Q: The target is a DUF465 domain-containing protein, with this sequence: MFPEYRDLISRLKEEDANFKRLFKKHNDLDQELQTLETQDFNEKHIEIEKKKKEKLQLKDQLYSMLKERAAT

The starting design is a 79-residue minibinder: SELMAFVEDMISRLENLSPELFRRYAMYLSEIRRLAARDELRPLYNTLNQLESAMKRDGVPGAEEIMDVAKSPLEIIMF

Co-folded model of the target and the binder:
């Protein structure tokens, strides 16, 4: 979704341990959500919504880090 | 395609590490090439993870490093 930041993301994954950790956490959560959403959604509705909110919070945090580093 | 370039780089590194491992995982590698050629991002990522898990189960050293050749660029594209 952020094609203008692809080179910066690649650099930060190598250079910034905190960014790398958060990026991995976001991707792991995204993968988990896809697995849950291909199953019976009714059984896990509350769990899915909690994980979607957590994923959005991580994405916002990562985006803020990208904007800050791009400005410098 | 951009996906195919990352996949072929990863496959080349696996073959250079061990032609035997290349043959052992041939079914995975064939599916990975097919998915990359079709730009099927999510299935490609899932299949790469399945291959990495198989390599780790088999005790292949450097499995994560080899698979990151394709996985890391794909993770960035999908973000």
């Amino acid at each position: 979704m952020f094609p203008e930041y692809r080179d910066l993301i690649s650099r930060l994954k190598e250079e910034d341990a905190n960014f790398k950790r958060l990026f991995k956490k976001h991707n792991d959560l995204d993968q988990e959500l896809q697995t849950l959403e291909t199953q019976d959604f009714n059984e896990k509705h509350i769990e899915i919504e909690k994980k979607k909110k957590e994923k959005l919070q991580l994405k916002d945090q990562l985006y803020s880090m990208l904007k800050e580093r791009a400005a410098t | 395609s951009e996906l195919m370039a990352f996949v072929e780089d990863m496959i080349s590194r696996l073959e250079n590490l061990s032609p035997e491992l290349f043959r052992r995982y041939a079914m995975y590698l064939s599916e990975i090439r097919r998915l990359a050629a079709r730009d099927e991002l999510r299935p490609l990522y899932n299949t790469l993870n399945q291959l990495e898990s198989a390599m780790k189960r088999d005790g292949v050293p450097g499995a994560e490093e080899i698979m990151d050749v394709a996985k890391s660029p794909l993770e960035i594209i999908m973000f």

A: All the structures and binding changes discussed here are computational predictions, not experimental observations.

Q: Does the binder mutant with Asn49Asp and Glu75Pro bind more tightly or more loosely than the starting design, our baseline?

A: Far more loosely, by prediction. In the baseline, Asn49 on helix 3 hydrogen-bonds to target Gln31, while Glu75 on helix 4 forms a salt bridge with target Lys13 and rests against Phe23 and Asn27. The mutant cannot be placed reliably on the target. Proline removes a charge and may distort the helix, but either edit could be responsible, and neither is kept.

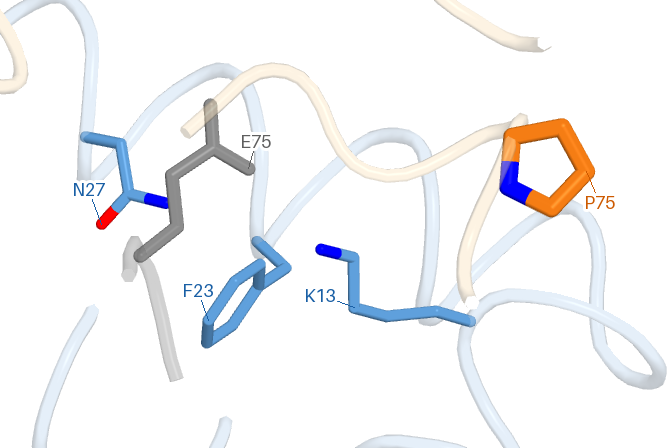
Glu75Pro overlaid on the baseline pose near target Lys13, Phe23 and Asn27, with the old side chain gray, the new one orange and target residues blue. Here and below, any dashes link polar atoms that lie close in one sampled model; the text counts only contacts that most of the models share.

Q: How do Tyr45His and Phe79Met alter recognition of the target?

A: Predicted recognition worsens sharply, so the baseline stays. Tyr45, on helix 3, lies against target Gln31. Phe79, in the binder's terminal loop, nestles among target Phe2, Ile9, Phe23, His26, Lys59 and Leu62, with a backbone hydrogen bond to Lys59. Flexible methionine may fill this largely hydrophobic pocket less well than a ring, though the mutant's pose is uncertain and the two effects cannot be separated.

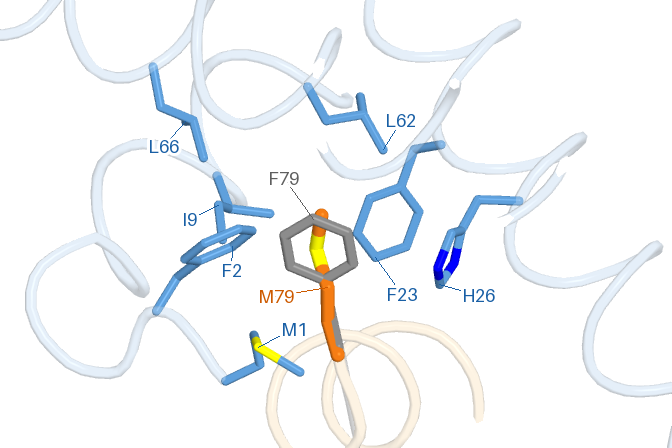
Phe79Met among target Met1, Phe2, Ile9, Phe23, His26, Leu62 and Leu66.

Q: Do Asn46Phe and Phe79Asn change the binder's hold?

A: The modelled hold is greatly reduced, with no dependable pose, and both edits are dropped. Asn46 on helix 3 only grazes target Gln31, whereas Phe79 fills the pocket. A small polar amide is plausibly a poor substitute there, although added bulk at 46 could also hurt.

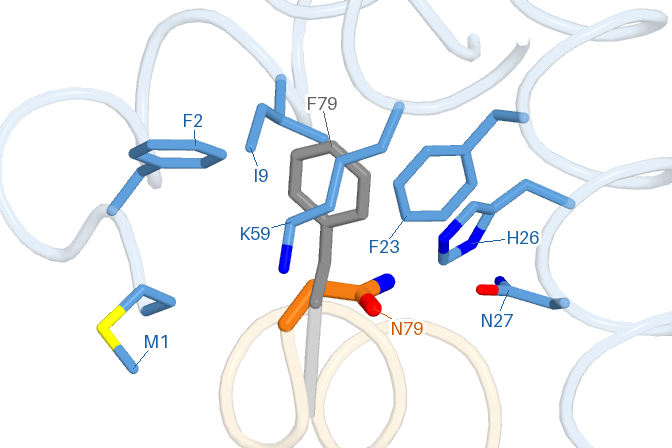
Phe79Asn overlaid on the baseline pose, with target residues including Phe2, Ile9, Phe23 and His26.

Q: What's the likely effect of Asn49Thr with Phe79Tyr?

A: A large predicted loss in binding, so neither is kept. Threonine branches close to the backbone and might not reach target Gln31 as Asn49 does, while tyrosine brings a hydroxyl to the pocket. Without a trustworthy pose, both explanations are conjecture.

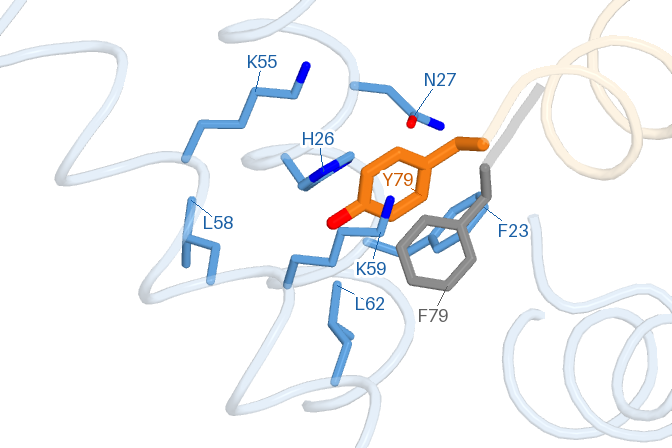
Phe79Tyr overlaid on the baseline pose, with target residues including Phe23, His26, Lys59 and Leu62.

Q: Do Arg42Lys and Ile77Val impair binding or improve it?

A: Computed binding is impaired, and the baseline stands. Arg42 on helix 3 makes a salt bridge to target Asp30 and leans on Gln34; Ile77 on helix 4 touches target Arg6. Both edits are conservative, yet the mutant's placement becomes unclear. Arginine's broad charged group or isoleucine's extra carbon may matter.

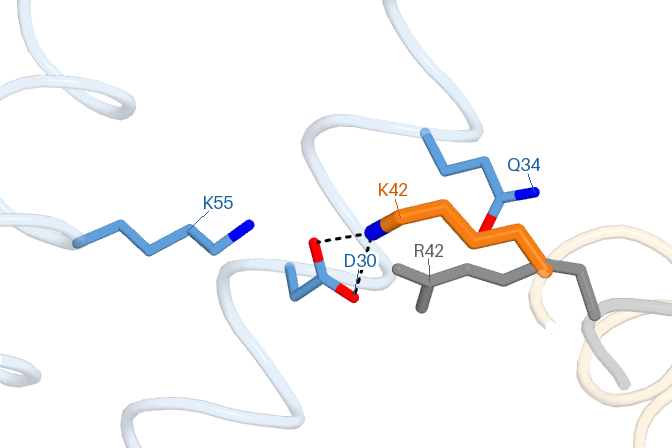
Arg42Lys beside target Asp30, Gln34 and Lys55.

Q: Is binding tighter or looser with Ser72Ala and Glu75His?

A: Much looser, the prediction says, and both are discarded. These helix 4 positions each engage target Lys13, Ser72 by a hydrogen bond and Glu75 by a salt bridge. Alanine has no hydroxyl and histidine no negative charge, so that lysine probably loses both partners, though no reliable structure confirms it.

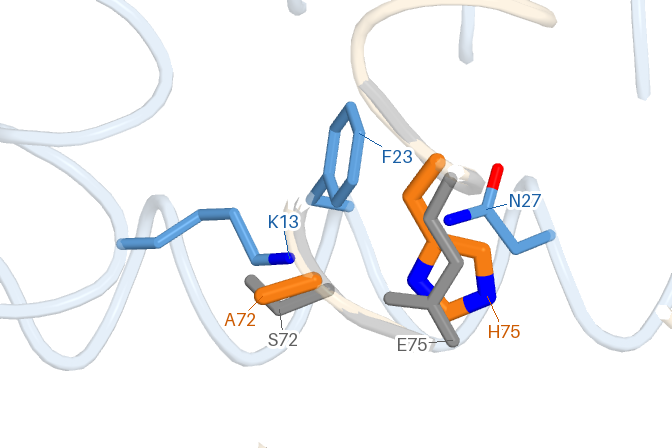
Glu75His and Ser72Ala overlaid on the baseline pose near target Lys13, Phe23 and Asn27.

Q: How does Phe79Tyr alone alter recognition?

A: Modelled recognition becomes far worse, so Phe79 stays. Here a single added hydroxyl is enough to leave the binder without a convincing pose. The likely reading is that the target's pocket has no room for it, or no partner to compensate for burying a polar group.

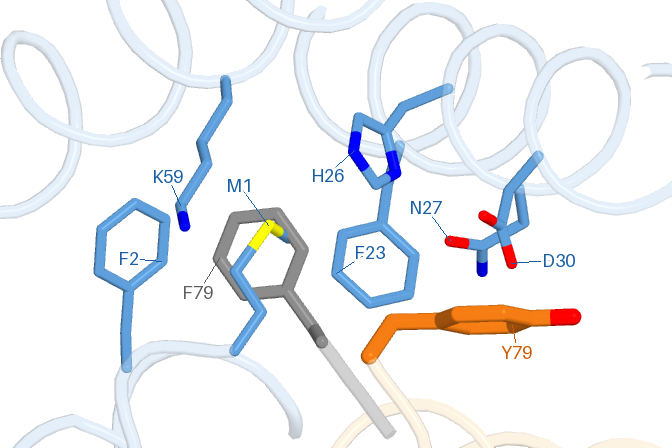
Phe79Tyr with nearby target residues, including Phe2, Phe23, His26 and Lys59.

Q: What does Asn46Asp do to the hold?

A: The hold is predicted to weaken, and the edit is dropped. The binder's Asn46 makes only glancing contact with target Gln31, which hardly explains the loss, and the mutant's pose is unresolved. One possibility is that a new negative charge is unwelcome on the helix facing target Asp30.

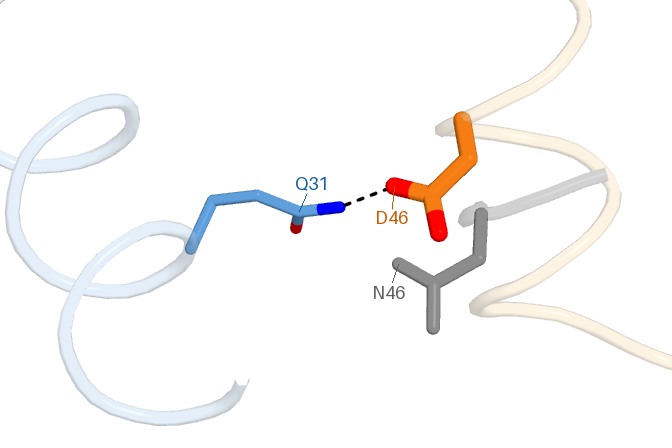
Asn46Asp beside target Gln31.

Q: What should we expect from Leu35Tyr with Thr47Lys?

A: No real change in predicted binding, so the starting design remains the baseline. Neither position 35 on helix 2 nor position 47 on helix 3 consistently touches the target, before or after, which may be why a new ring and a new charge are tolerated.

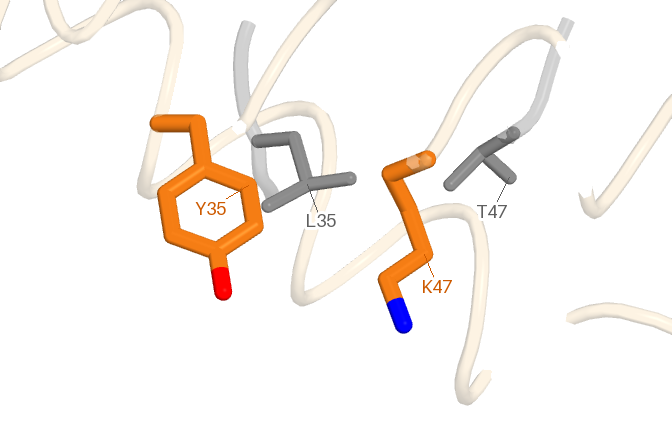
Leu35Tyr and Thr47Lys, with no target residue close enough to draw.

Q: Do Glu75Ile and Ile76Phe impair binding or improve it?

A: Predicted binding is severely impaired, and neither is carried forward. Isoleucine cannot reproduce Glu75's salt bridge with target Lys13. Ile76, also on helix 4, lies along target Arg6, Ile9, Ser10 and Lys13, where a ring may be too bulky. No clear pose emerges to distinguish these explanations.

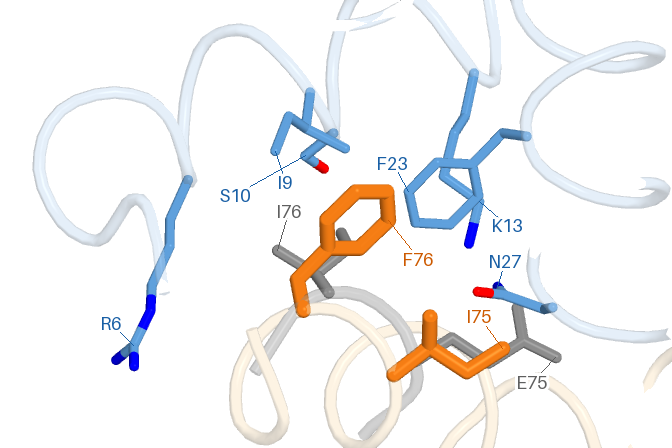
Ile76Phe and Glu75Ile overlaid on the baseline pose near target Arg6, Ile9, Ser10, Lys13, Phe23 and Asn27.

Q: Does the mutant with Leu3Pro and Tyr45Lys bind more tightly or more loosely?

A: It is predicted to bind more tightly, and it becomes the baseline. Where Tyr45 lies against target Gln31, Lys45 instead forms a salt bridge with target Asp30, an acid well suited to a long, positive side chain. Position 3 on helix 1 has no lasting target contact either way, so Lys45 is the likelier contributor, though it is not tested alone. There are apparent costs: the binder's Glu75 loses its bridge to target Lys13, and its Arg42 sits near the similarly charged target Lys55.

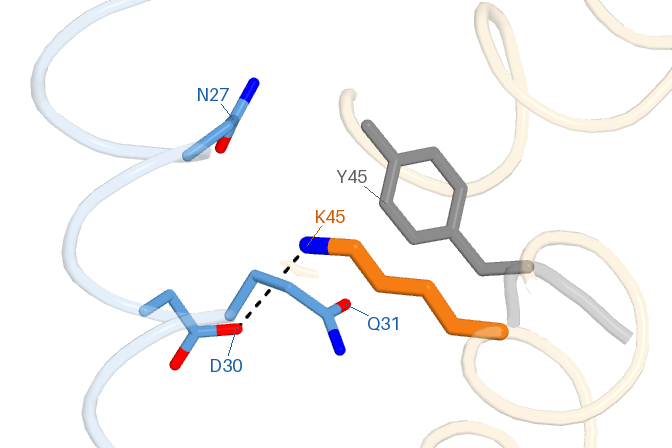
Tyr45Lys beside target Asn27, Asp30 and Gln31.

Q: How does Phe6Trp alter recognition?

A: Computed recognition improves, and Trp6 joins the baseline. Phe6 on helix 1 has no persistent target contact, while the larger tryptophan just brushes target Arg6. The binder's Phe79 also gains a hydrogen bond between its backbone and that of target Met1. So light a touch at position 6 explains little; the larger ring may instead help position the binder's tail.

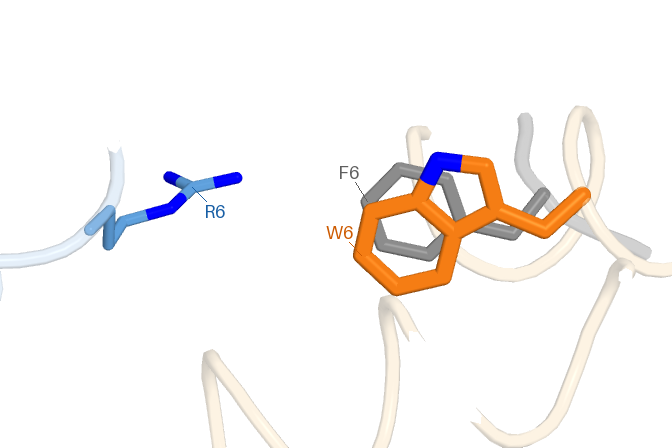
Phe6Trp beside target Arg6.

Q: On this baseline, does Phe79Tyr change the hold?

A: The expected hold is again far weaker, and Phe79 is retained. Phenylalanine occupies the same pocket, now with backbone bonds to target Met1 and Lys59, while the tyrosine mutant has no well-defined placement. Gains elsewhere apparently do not make the hydroxyl acceptable.

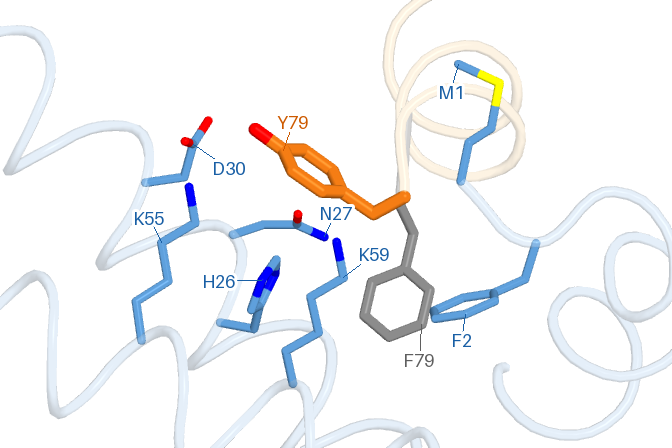
Phe79Tyr overlaid on the baseline pose, with target residues including Met1, Phe2, His26 and Lys59.

Q: What's the likely effect of Asn49Ser?

A: Essentially no change in modelled binding, so Asn49 stays. In this baseline it simply rests against target Gln31; serine keeps that contact and adds a hydrogen bond. The binder's Lys45 also bonds to target Gln31, and its Arg42 is no longer close to target Lys55. These seemingly favorable changes bring no clear gain, perhaps because surface hydrogen bonds largely replace bonds to water.

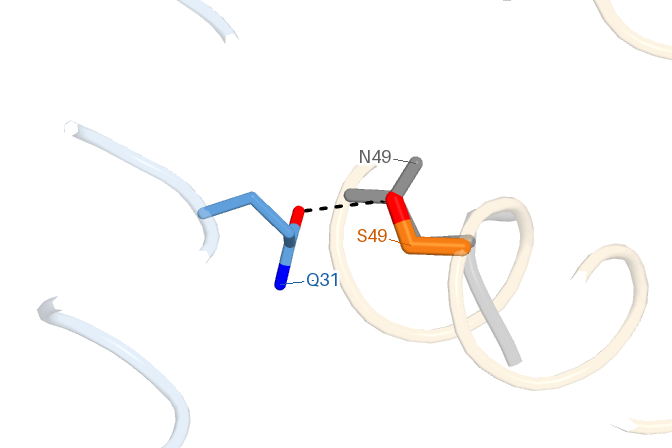
Asn49Ser beside target Gln31.

Q: Do Ser53Asn and Ile76Asp impair binding or improve it?

A: They improve it in the prediction, and both enter the baseline. Ser53 on helix 3 has no regular target partner, but the longer asparagine hydrogen-bonds to target Gln31. Asp76 gives up isoleucine's contacts with target Arg6, Ser10 and Phe23, keeps Ile9 and Lys13, and forms a salt bridge with that lysine. Elsewhere, the binder's Glu64 pairs with target Lys24, while Phe79 gains a backbone bond to target Phe2 and touches Leu66. Charge pairing may outweigh the lost packing, but neither edit can take the credit alone.

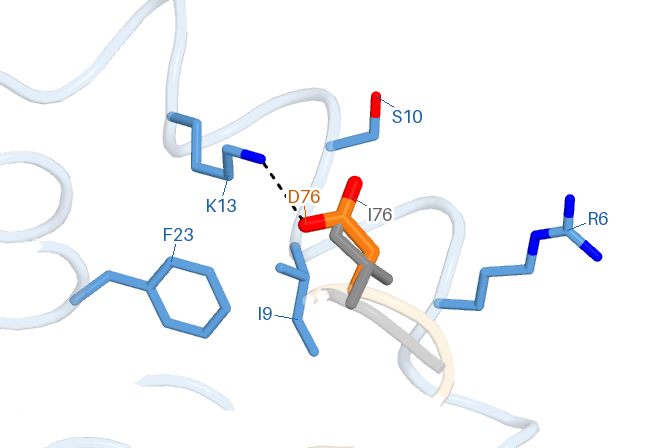
Ile76Asp among target Arg6, Ile9, Ser10, Lys13 and Phe23.

Q: Does the Glu75Gln mutant bind more tightly or more loosely?

A: It is predicted to bind far more loosely, with no secure pose, so Glu75 stays. In the baseline it lies against target Phe23 and Asn27 and hydrogen-bonds to the latter. Glutamine could do the same, so those contacts do not explain the loss. The negative charge may still matter near target Lys13, even without a direct salt bridge.

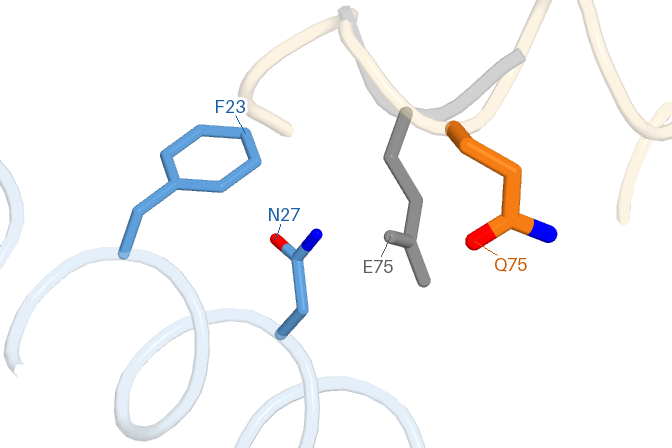
Glu75Gln beside target Phe23 and Asn27.

Q: How do Trp6Glu and Glu64Asp alter recognition?

A: Predicted recognition worsens, and neither is kept. Glu6 loses tryptophan's faint contact with target Arg6, and Asp64 on helix 4 loses the salt bridge to target Lys24. Aspartate has the same charge but is probably too short to reach. Either loss could contribute.

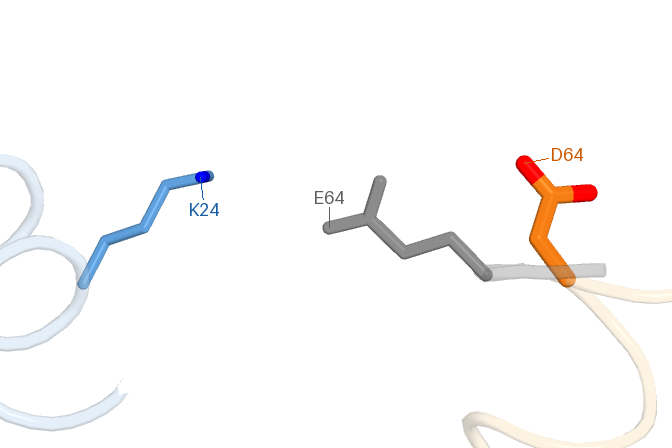
Glu64Asp beside target Lys24.

Q: Which design is best overall?

A: The one carrying Leu3Pro, Phe6Trp, Tyr45Lys, Ser53Asn and Ile76Asp. It is predicted to bind far better than the start, with a confidently modelled interface. Its sequence is: SEPMAWVEDMISRLENLSPELFRRYAMYLSEIRRLAARDELRPLKNTLNQLENAMKRDGVPGAEEIMDVAKSPLEDIMF

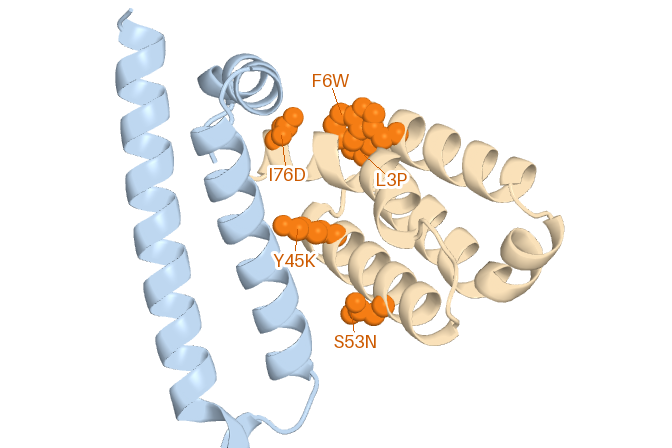
The whole final complex, with the target pale blue, the binder pale orange and side chains that differ from the start as orange spheres.

Q: What does this target want from a binder?

A: The predictions favor phenylalanine at binder position 79, with its ring in the pocket around target Phe2, Ile9, Phe23 and Leu62 and its backbone bonded to the target's first two residues.

On helix 4, they favor acidic and polar side chains: Glu75 against target Phe23 and Asn27, Ser72 and Asp76 at target Lys13, and Glu64 reaching target Lys24. On helix 3, they favor positive Arg42 and Lys45 at target Asp30, and neutral polar residues at 46, 49 and 53 facing target Gln31 and Gln34. Tryptophan is preferred at 6, perhaps for an indirect reason. Single edits support the choices at 6, 46, 75 and 79, and show that serine serves about as well as asparagine at 49; the rest depend on paired edits and modelled contacts.

The predictions argue against adding a hydroxyl to Phe79, neutralizing Glu75 or placing aspartate at 46, and more tentatively against shortening Glu64. At 75 and 79, even a close chemical relative brings a large predicted loss.